# Antibody substitutions against an XRE-family helix-turn-helix domain

The target was a bacterial DNA-binding transcriptional regulator with an XRE-family helix-turn-helix domain.

Target sequence: MGNTFFKEKIRRLREDKKLTMEQLAAEVNVTKSRVNMWENNGTVPRPDVLLKLARFFQVTTDDLLGNIPTTEENMRLNSIQRNLKKLTDSDLERAEAAMKLIFSDIWEEDMEKEEHGKL

Starting antibody Fv, numbered sequentially along each chain: VH: EVQLVESGGGLVQPGGSLRLSCAASGFDIRYNFIHWVRQAPGKGLEWVAYIDTGEGDKDYADSVKGRFTISADTSKNTAYLQMNSLRAEDTAVYYCARIRPSAATPDPSTRAYWGQGTLVTVSS VL: DIQMTQSPSSLSASVGDRVTITCRASQDISSYLAWYQQKPGKAPKLLIYSASTLQSGVPSRFSGSGSGTDFTLTISSLQPEDFATYYCQQQLSGKLTFGQGTKVEIK

Modelled complex:
Amino acid sequence: MGNTFFKEKIRRLREDKKLTMEQLAAEVNVTKSRVNMWENNGTVPRPDVLLKLARFFQVTTDDLLGNIPTTEENMRLNSIQRNLKKLTDSDLERAEAAMKLIFSDIWEEDMEKEEHGKL
Amino acid sequence: EVQLVESGGGLVQPGGSLRLSCAASGFDIRYNFIHWVRQAPGKGLEWVAYIDTGEGDKDYADSVKGRFTISADTSKNTAYLQMNSLRAEDTAVYYCARIRPSAATPDPSTRAYWGQGTLVTVSS
Amino acid sequence: DIQMTQSPSSLSASVGDRVTITCRASQDISSYLAWYQQKPGKAPKLLIYSASTLQSGVPSRFSGSGSGTDFTLTISSLQPEDFATYYCQQQLSGKLTFGQGTKVEIK
């Protein structure tokens, strides 16, 4: 089952970094044959390998797969995220503090994630 | 705490068979390659085989191809090396290892974990 | 398959000496090379990966350099605990082939 978006995306990302298929395979700890299947057949790897690819290329797994937000909620979250990425670290801290104040009942700490267990 | 423990080594006659086990703990072998590496007495390290247990990919050194079979049982978190048609030159300490070559993935632990090895002696 | 050729096979050195070991790959392996130290009766210990990146806990007197086909491990000032055998290993292909080893002995 081929994903045409994924195969074109992964090939372009690899070529932009000037990596061979074998070098990409080494970077994400798979065989060269697997990379060949991604780029020529559009084979989508297991979720753990998708996460390695996303981290290595500094993209999201949705970016790799060509997933478009299927709801307006997802589109809003992506838009908010894109704009927050434009902030300096100090401005991001201020934005986080403001959001924590407004949504204090539901906010989970980002750095030391603990499940509150509240419904 | 990543741990690899080899077992199944021993004395076997030429032409015989032996199965080595590599029991992993502290990580899921499904998300990793497991390698077998051997060292004959007084000799250097020789890579033997790998398995990518999640994808099923495997390969062998030419010296063992056709005689050795690597496999895994992910439910037991264990890799195996089936050694058939054993020869005197297969006498060695056999190590299993988890080796991660990439520098790009954050890893607070060492990029290589090795077992302590199991001795296989092929002798009349 | 990628062949790794190490030089020298052995060397004798004194405490405090600068020691250099070389490794040549049969084809371009970029920087996908590791160096290991092994003492008798022990499993190999990773020193350096990605040709030049020092593994955590390894003393800074160890350094690696090179890219492509030619690589070097350097011990800037040899210590008594450094008398061991050293191996390079290519990590580009899944067949993680080793050099034949270099034994470093006390002079």
């Amino acid at each position: 089952m081929g994903n045409t978006f994924f195969k074109e995306k992964i090939r372009r990302l690899r070529e932009d970094k000037k990596l061979t298929m074998e070098q990409l395979a080494a970077e994400v700890n798979v065989t060269k044959s697997r990379v060949n299947m991604w780029e020529n057949n559009g084979t989508v790897p297991r979720p753990d390998v998708l996460l390695k690819l996303a981290r290595f290329f500094q993209v999201t797994t949705d970016d790799l797969l060509g997933n478009i937000p299927t709801t307006e909620e997802n589109m809003r979250l992506n838009s908010i995220q894109r704009n927050l990425k434009k902030l300096t670290d100090s401005d991001l801290e201020r934005a986080e503090a403001a959001m924590k104040l407004i949504f204090s009942d539901i906010w989970e700490e980002d750095m030391e994630k603990e499940e509150h267990g509240k419904l | 705490e990543v741990q690899l423990v080899e077992s199944g080594g021993g004395l076997v006659q030429p032409g015989g068979s032996l199965r080595l086990s590599c029991a992993a703990s502290g990580f899921d072998i499904r998300y990793n390659f497991i390698h077998w590496v051997r060292q004959a007495p007084g000799k250097g390290l020789e890579w033997v085989a790998y398995i990518d247990t999640g994808e099923g990919d495997k390969d062998y050194a030419d010296s063992v191809k056709g005689r050795f079979t690597i496999s895994a049982d992910t439910s037991k978190n264990t890799a195996y090396l089936q050694m058939n048609s054993l020869r005197a030159e297969d006498t060695a300490v056999y190590y299993c290892a988890r080796i991660r070559p990439s520098a790009a993935t954050p890893d607070p632990s060492t990029r290589a974990y090795w077992g302590q090895g199991t001795l296989v002696t092929v002798s009349s | 398959d990628i062949q790794m050729t190490q030089s020298p096979s052995s060397l004798s050195a004194s405490v405090g000496d600068r020691v250099t070991i070389t490794c040549r790959a049969s084809q371009d392996i970029s920087s996908y090379l590791a160096w290991y130290q092994q003492k008798p009766g022990k499993a190999p210990k990773l020193l350096i990966y990605s040709a030049s990146t020092l593994q955590s806990g390894v003393p800074s007197r160890f350094s690696g350099s090179g890219s492509g086909t030619d690589f070097t491990l350097t011990i800037s000032s040899l210590q008594p605990e450094d008398f061991a055998t050293y191996y390079c290993q290519q990590q580009l292909s899944g067949k993680l082939t080793f050099g034949q080893g270099t034994k470093v002995e006390i002079k």

All structures and outcomes here came from comparing computed predictions, and none was measured.

## VH R30→G, T53→A and A103→I

VH R30 grazed target R46, VH A103 grazed target E27, and VH T53 had no lasting contact. Think of this set as neutral for predicted binding. The replacements left those contacts unchanged, which probably explained the tie, and the starting design was kept.

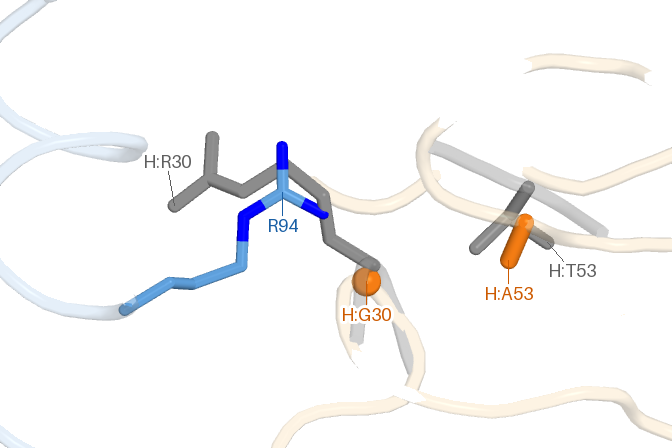
VH R30→G and T53→A with target R94, the old binder overlaid on the new pose (old side chains gray, new ones orange, target residues blue). Each close-up shows one of several predicted models, with close polar atoms joined by dashes; the text follows the consensus of the predictions, so the two can differ.

## VH F33→P and P101→R

VH F33, in CDR-H1, lay against the target loop of N29, V30 and T31, while VH P101, in CDR-H3, brushed target A26 and N29. Bottom line on this pair: poorer predicted binding than the starting design, which stayed.

VH R101 rested on target A26 and hydrogen-bonded to N29 and the V30 backbone, but VH P33 scarcely reached target N29, and the pose shifted. Losing the ring's packing may have outweighed the new bonds in this setting.

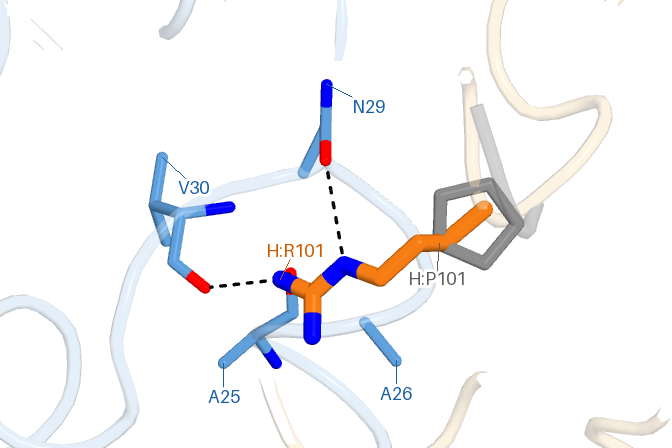
VH P101→R with target A25, A26, N29 and V30.

## VH P101→R, A103→I and A104→S

Within CDR-H3, VH P101 skimmed target A26 and N29, VH A103 skimmed target E27, and VH A104 leaned on target F56. This variant's predicted affinity rose above the start's, making it the best design so far.

VH R101 lay on target A26 and hydrogen-bonded to the V30 backbone. Target E27 lost its backbone bond to VH S102 but bonded to the backbones of VH I103 and S104 and to the new hydroxyl. This richer polar network plausibly helped, although no substitution was tested alone.

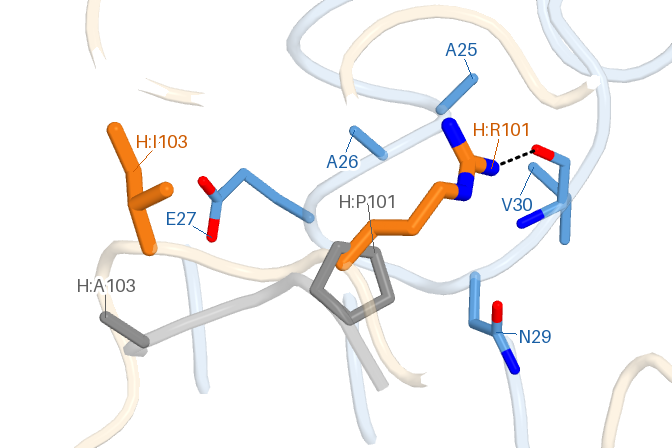
VH P101→R and A103→I with target A25, A26, E27, N29 and V30.

## VH K58→T with VL S31→K and G94→H

None of the original residues, in CDR-H2, CDR-L1 and CDR-L3 respectively, touched the target consistently. The combined change hurt predicted binding and was dropped.

VL K31 gained a salt bridge to target E27, while the other two remained out of contact. The contacts did not explain the decline.

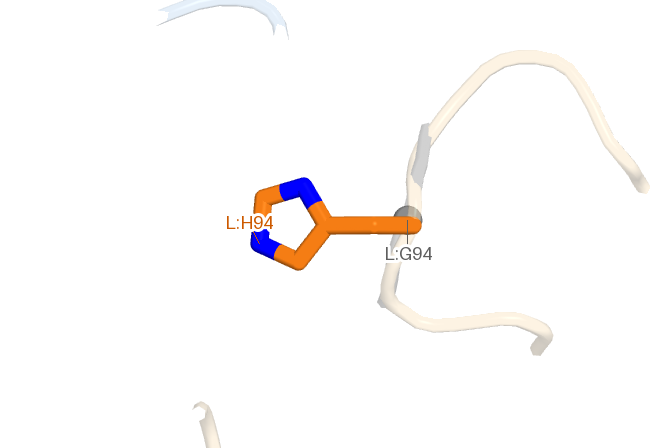
VL G94→H, with no target residue close enough to draw.

## VH R30→G and R100→E

VH R30 only grazed target R46, and VH R100 had no regular partner on the target. Owing to this pair, the modelled complex strengthened, and both substitutions were carried forward.

Contacts at both positions stayed as they were. Removing two arginines and adding a glutamate made the binder more negative, which may have suited a site bearing target R34 and R46. VH R30→G had also appeared in a neutral variant, so its own contribution remained uncertain.

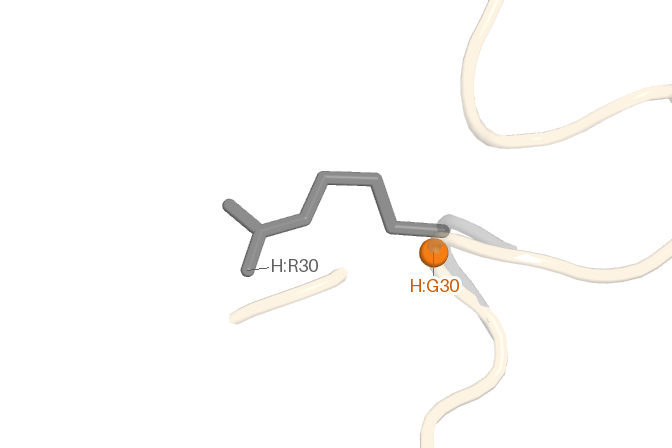
VH R30→G, with no target residue near enough to show.

## VH R101→P and S104→F

VH R101 touched target A26 and bonded to the V30 backbone, while VH S104 bonded to target E27 and rested against F56. Think of this pair as a large downgrade to predicted binding. It was discarded.

The antibody could not be placed reliably, so no new contacts could be read. Neither new side chain could donate a hydrogen bond, which probably undermined the CDR-H3 network.

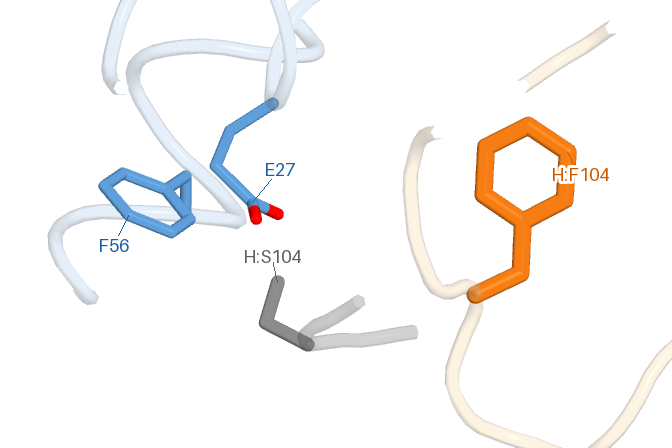
VH S104→F with target E27 and F56, the variant overlaid on the earlier design's pose.

## VH F33→P, S102→G and R111→K

VH F33 covered target N29, V30 and T31, VH S102 touched and hydrogen-bonded to target E27, and VH R111 made no persistent contact. Bottom line on this trio: poorer predicted binding, so the best design so far stood.

VH P33 contacted only target N29, which gained a bond to the VH I99 backbone. VH G102 made a backbone-to-backbone bond with target A26, perhaps a poor exchange for the serine hydroxyl's hold on target E27.

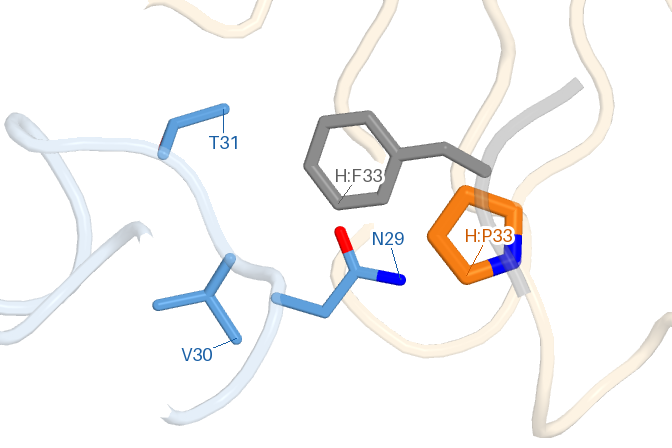
VH F33→P with target N29, V30 and T31.

## VH D57→E with VL L92→F

VH D57, in CDR-H2, sat against target T31 and R34, with a hydrogen bond to the first and a salt bridge to the second. VL L92 lay on target E22 and Q23. This variant's predicted affinity sank far below that of the best design so far, and it was set aside.

Both replacements kept their partners, but VH D52 lost its salt bridge to target R46. The larger side chains may have disturbed the fit nearby, a risk even with conservative substitutions.

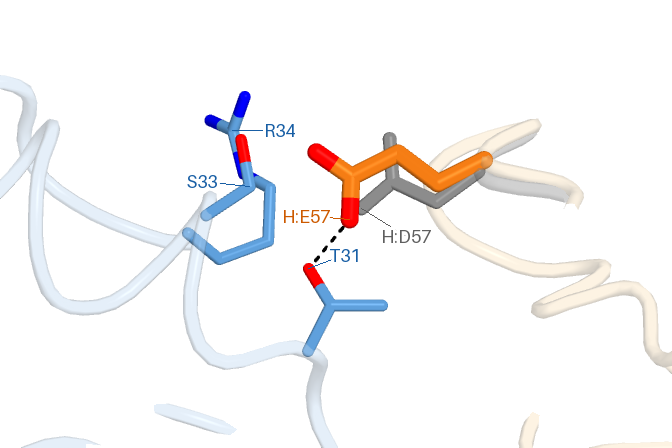
VH D57→E with target T31, S33 and R34, the old binder overlaid on the new pose.

## VH Y31→H, F33→T, D52→W and D57→T

VH Y31 rested on target D48, and VH F33 on target N29 through T31. VH D52 formed a salt bridge with target R46, and VH D57 engaged target T31 and R34. The change hurt predicted binding badly and was not kept.

VH H31, T33 and T57 hydrogen-bonded to target D48, N29 and R34 respectively, and VH W52 met target V30 and V49. However, the aspartates' salt bridges vanished, as did the one between VH E55 and target R46. Neutral contacts apparently could not replace that charge pairing.

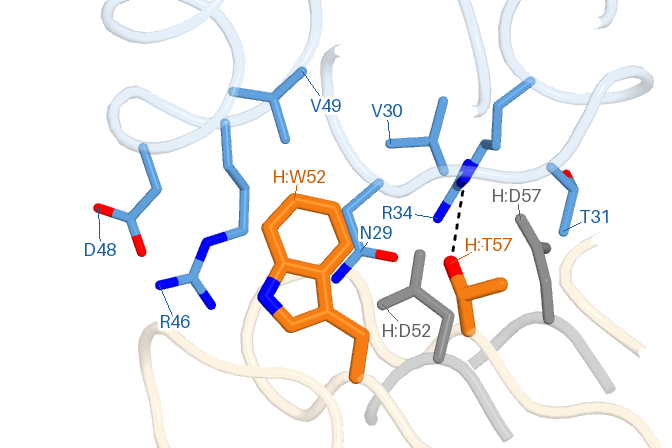
VH D52→W and D57→T with target N29, V30, T31, R34, R46, D48 and V49.

## VH F33→P and R111→K with VL T53→S and G94→H

Of these residues, only VH F33 steadily touched the target, along N29, V30 and T31. Owing to the four substitutions together, the modelled complex strengthened, and this became the best design so far.

VH P33 lay against target N29, and VL H94 reached target T31, which VH D57 released. VH E55 gained a bond to the target R46 backbone, and the VH I99 backbone bonded to target N29, while VH S104 left target F56.

VH F33→P and VL G94→H had each appeared in losing variants, but never together. One reading was that the smaller proline let histidine take over at target T31, though the other substitutions may have contributed.

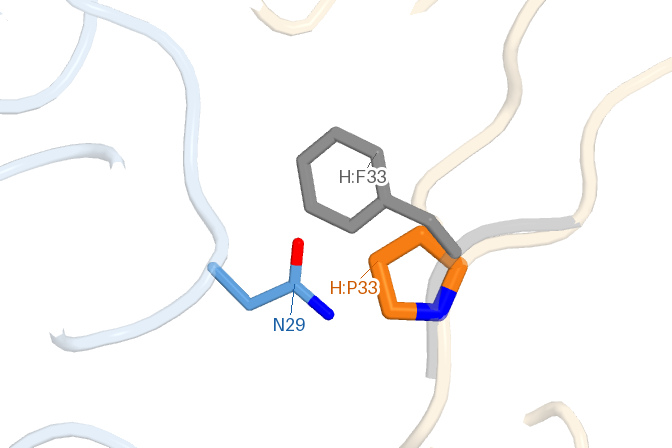
VH F33→P with target N29, the old binder overlaid on the new pose.

## VH S102→L with VL L92→D

VH S102 hydrogen-bonded to target E27, and VL L92 leaned on target E22 and Q23. Think of this pair as a steep downgrade to expected binding. Neither substitution was retained.

No trustworthy pose emerged. The new leucine lacked a hydroxyl for target E27, and the aspartate may have repelled target E22, so either could have been responsible.

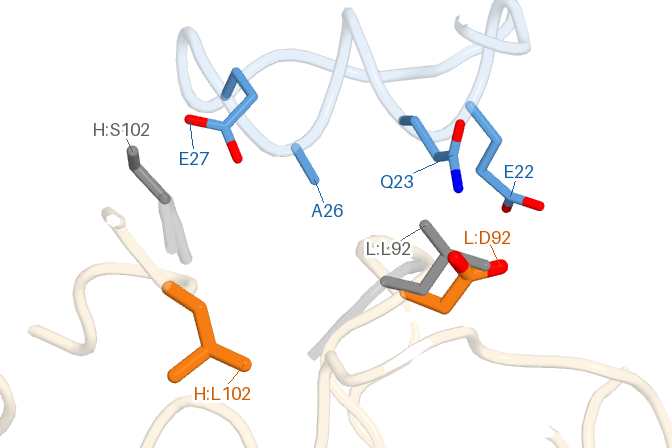
VH S102→L and VL L92→D with target E22, Q23, A26 and E27, the variant overlaid on the earlier design's pose.

## VH Y31→D, Y50→W and R101→G with VL Y32→F

VH Y31 touched target D48, VH Y50 touched target T31, and VH R101 engaged target A26, N29 and V30. VL Y32 lay across target Q23, A26 and E27, hydrogen-bonding to the last. Bottom line on this set: much poorer predicted binding, and nothing was carried forward.

The pose was too uncertain to interpret. Possible causes included an acid facing target D48, crowding by tryptophan, and the loss of hydrogen-bond donors at VH 101 and VL 32.

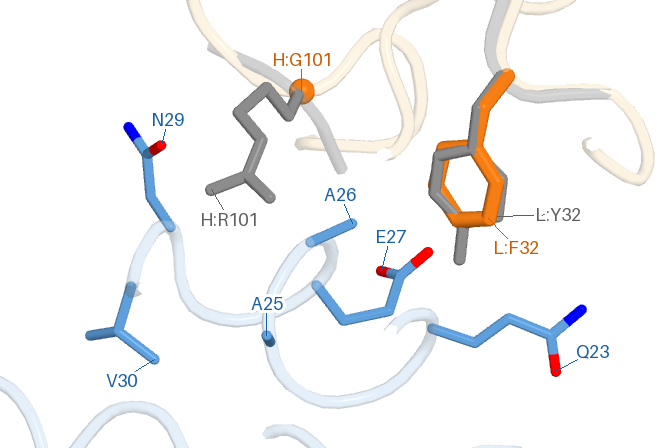
VL Y32→F and VH R101→G with target Q23, A25, A26, E27, N29 and V30, the variant overlaid on the earlier design's pose.

## VH G54→E with VL Y32→N

The VH G54 backbone bonded to target R46, while VL Y32 covered target Q23, A26 and E27. This variant's computed affinity fell far below that of the best design so far, which stayed in place.

VL N32 hardly reached target A26 and E27. VH E54 touched target R46 without forming a salt bridge. That arginine lost hydrogen bonds with VH positions 30, 54 and 55 but gained one with the VH Y31 backbone. VH P33 also left target N29, while VH D57 regained target T31. Both the missing aromatic ring and the rearrangement may have been costly.

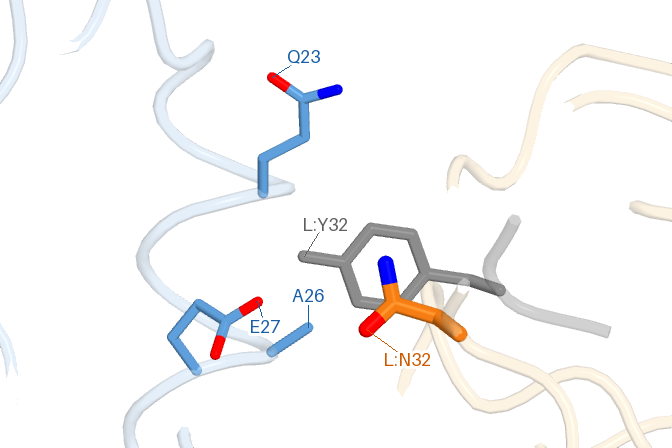
VL Y32→N with target Q23, A26 and E27.

## VH G30→S, E55→Y, R101→P and S104→F

The VH G30 backbone bonded to target R46, and VH E55 formed salt bridges with target R34 and R46. VH R101 bonded to target N29 and V30, and VH S104 to target E27. The change hurt predicted binding severely and was rejected.

VH S30 only brushed target R46, and VH Y55 lay against target R34, R46 and V49 without charge pairing. VH P101 touched target A26 and N29 without hydrogen bonds. VH F104 contacted target L19, E27 and F56, keeping only its backbone bond. The added nonpolar contact probably could not repay the lost polar interactions.

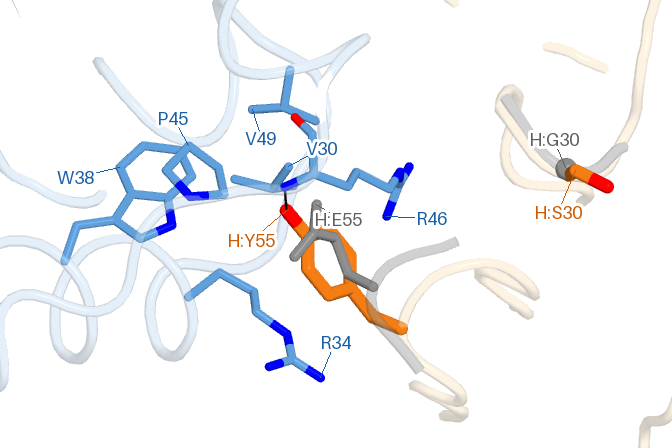
VH E55→Y and G30→S with target V30, R34, W38, P45, R46 and V49.

## The resulting design

The overall best was the variant that added VH F33→P and R111→K with VL T53→S and G94→H. It inherited VH R30→G, R100→E, P101→R, A103→I and A104→S. Its predicted binding was far better than the start's, and its interface was modelled with confidence.

Final sequence: VH: EVQLVESGGGLVQPGGSLRLSCAASGFDIGYNPIHWVRQAPGKGLEWVAYIDTGEGDKDYADSVKGRFTISADTSKNTAYLQMNSLRAEDTAVYYCARIERSISTPDPSTKAYWGQGTLVTVSS VL: DIQMTQSPSSLSASVGDRVTITCRASQDISSYLAWYQQKPGKAPKLLIYSASSLQSGVPSRFSGSGSGTDFTLTISSLQPEDFATYYCQQQLSHKLTFGQGTKVEIK

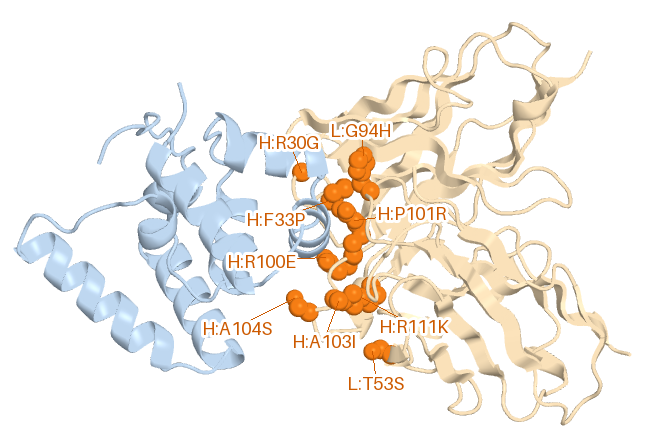
The whole final complex, with the target pale blue, the binder pale orange and side chains that differ from the start as orange spheres.

## What this target wants from a binder

Because substitutions came in groups, these preferences are inferences. The predictions favored acidic side chains at VH D52, E55 and D57 facing target R34 and R46, with glycines at VH 30 and 54 offering backbone bonds. Around target E27, they favored the hydroxyls of VH S102, VH S104 and VL Y32, with that tyrosine's ring and VL L92 covering the adjoining helix.

Along target N29 through T31, they favored the long hydrogen-bond donor VH R101, with packing from VH Y50, VH P33 and VL H94. The last two featured in an improvement only when present together.

The predictions disfavored trading salt bridges or hydrogen bonds for bulk, shrinking VL Y32, enlarging VH D57 and VL L92 together, and placing acids opposite target E22 or D48.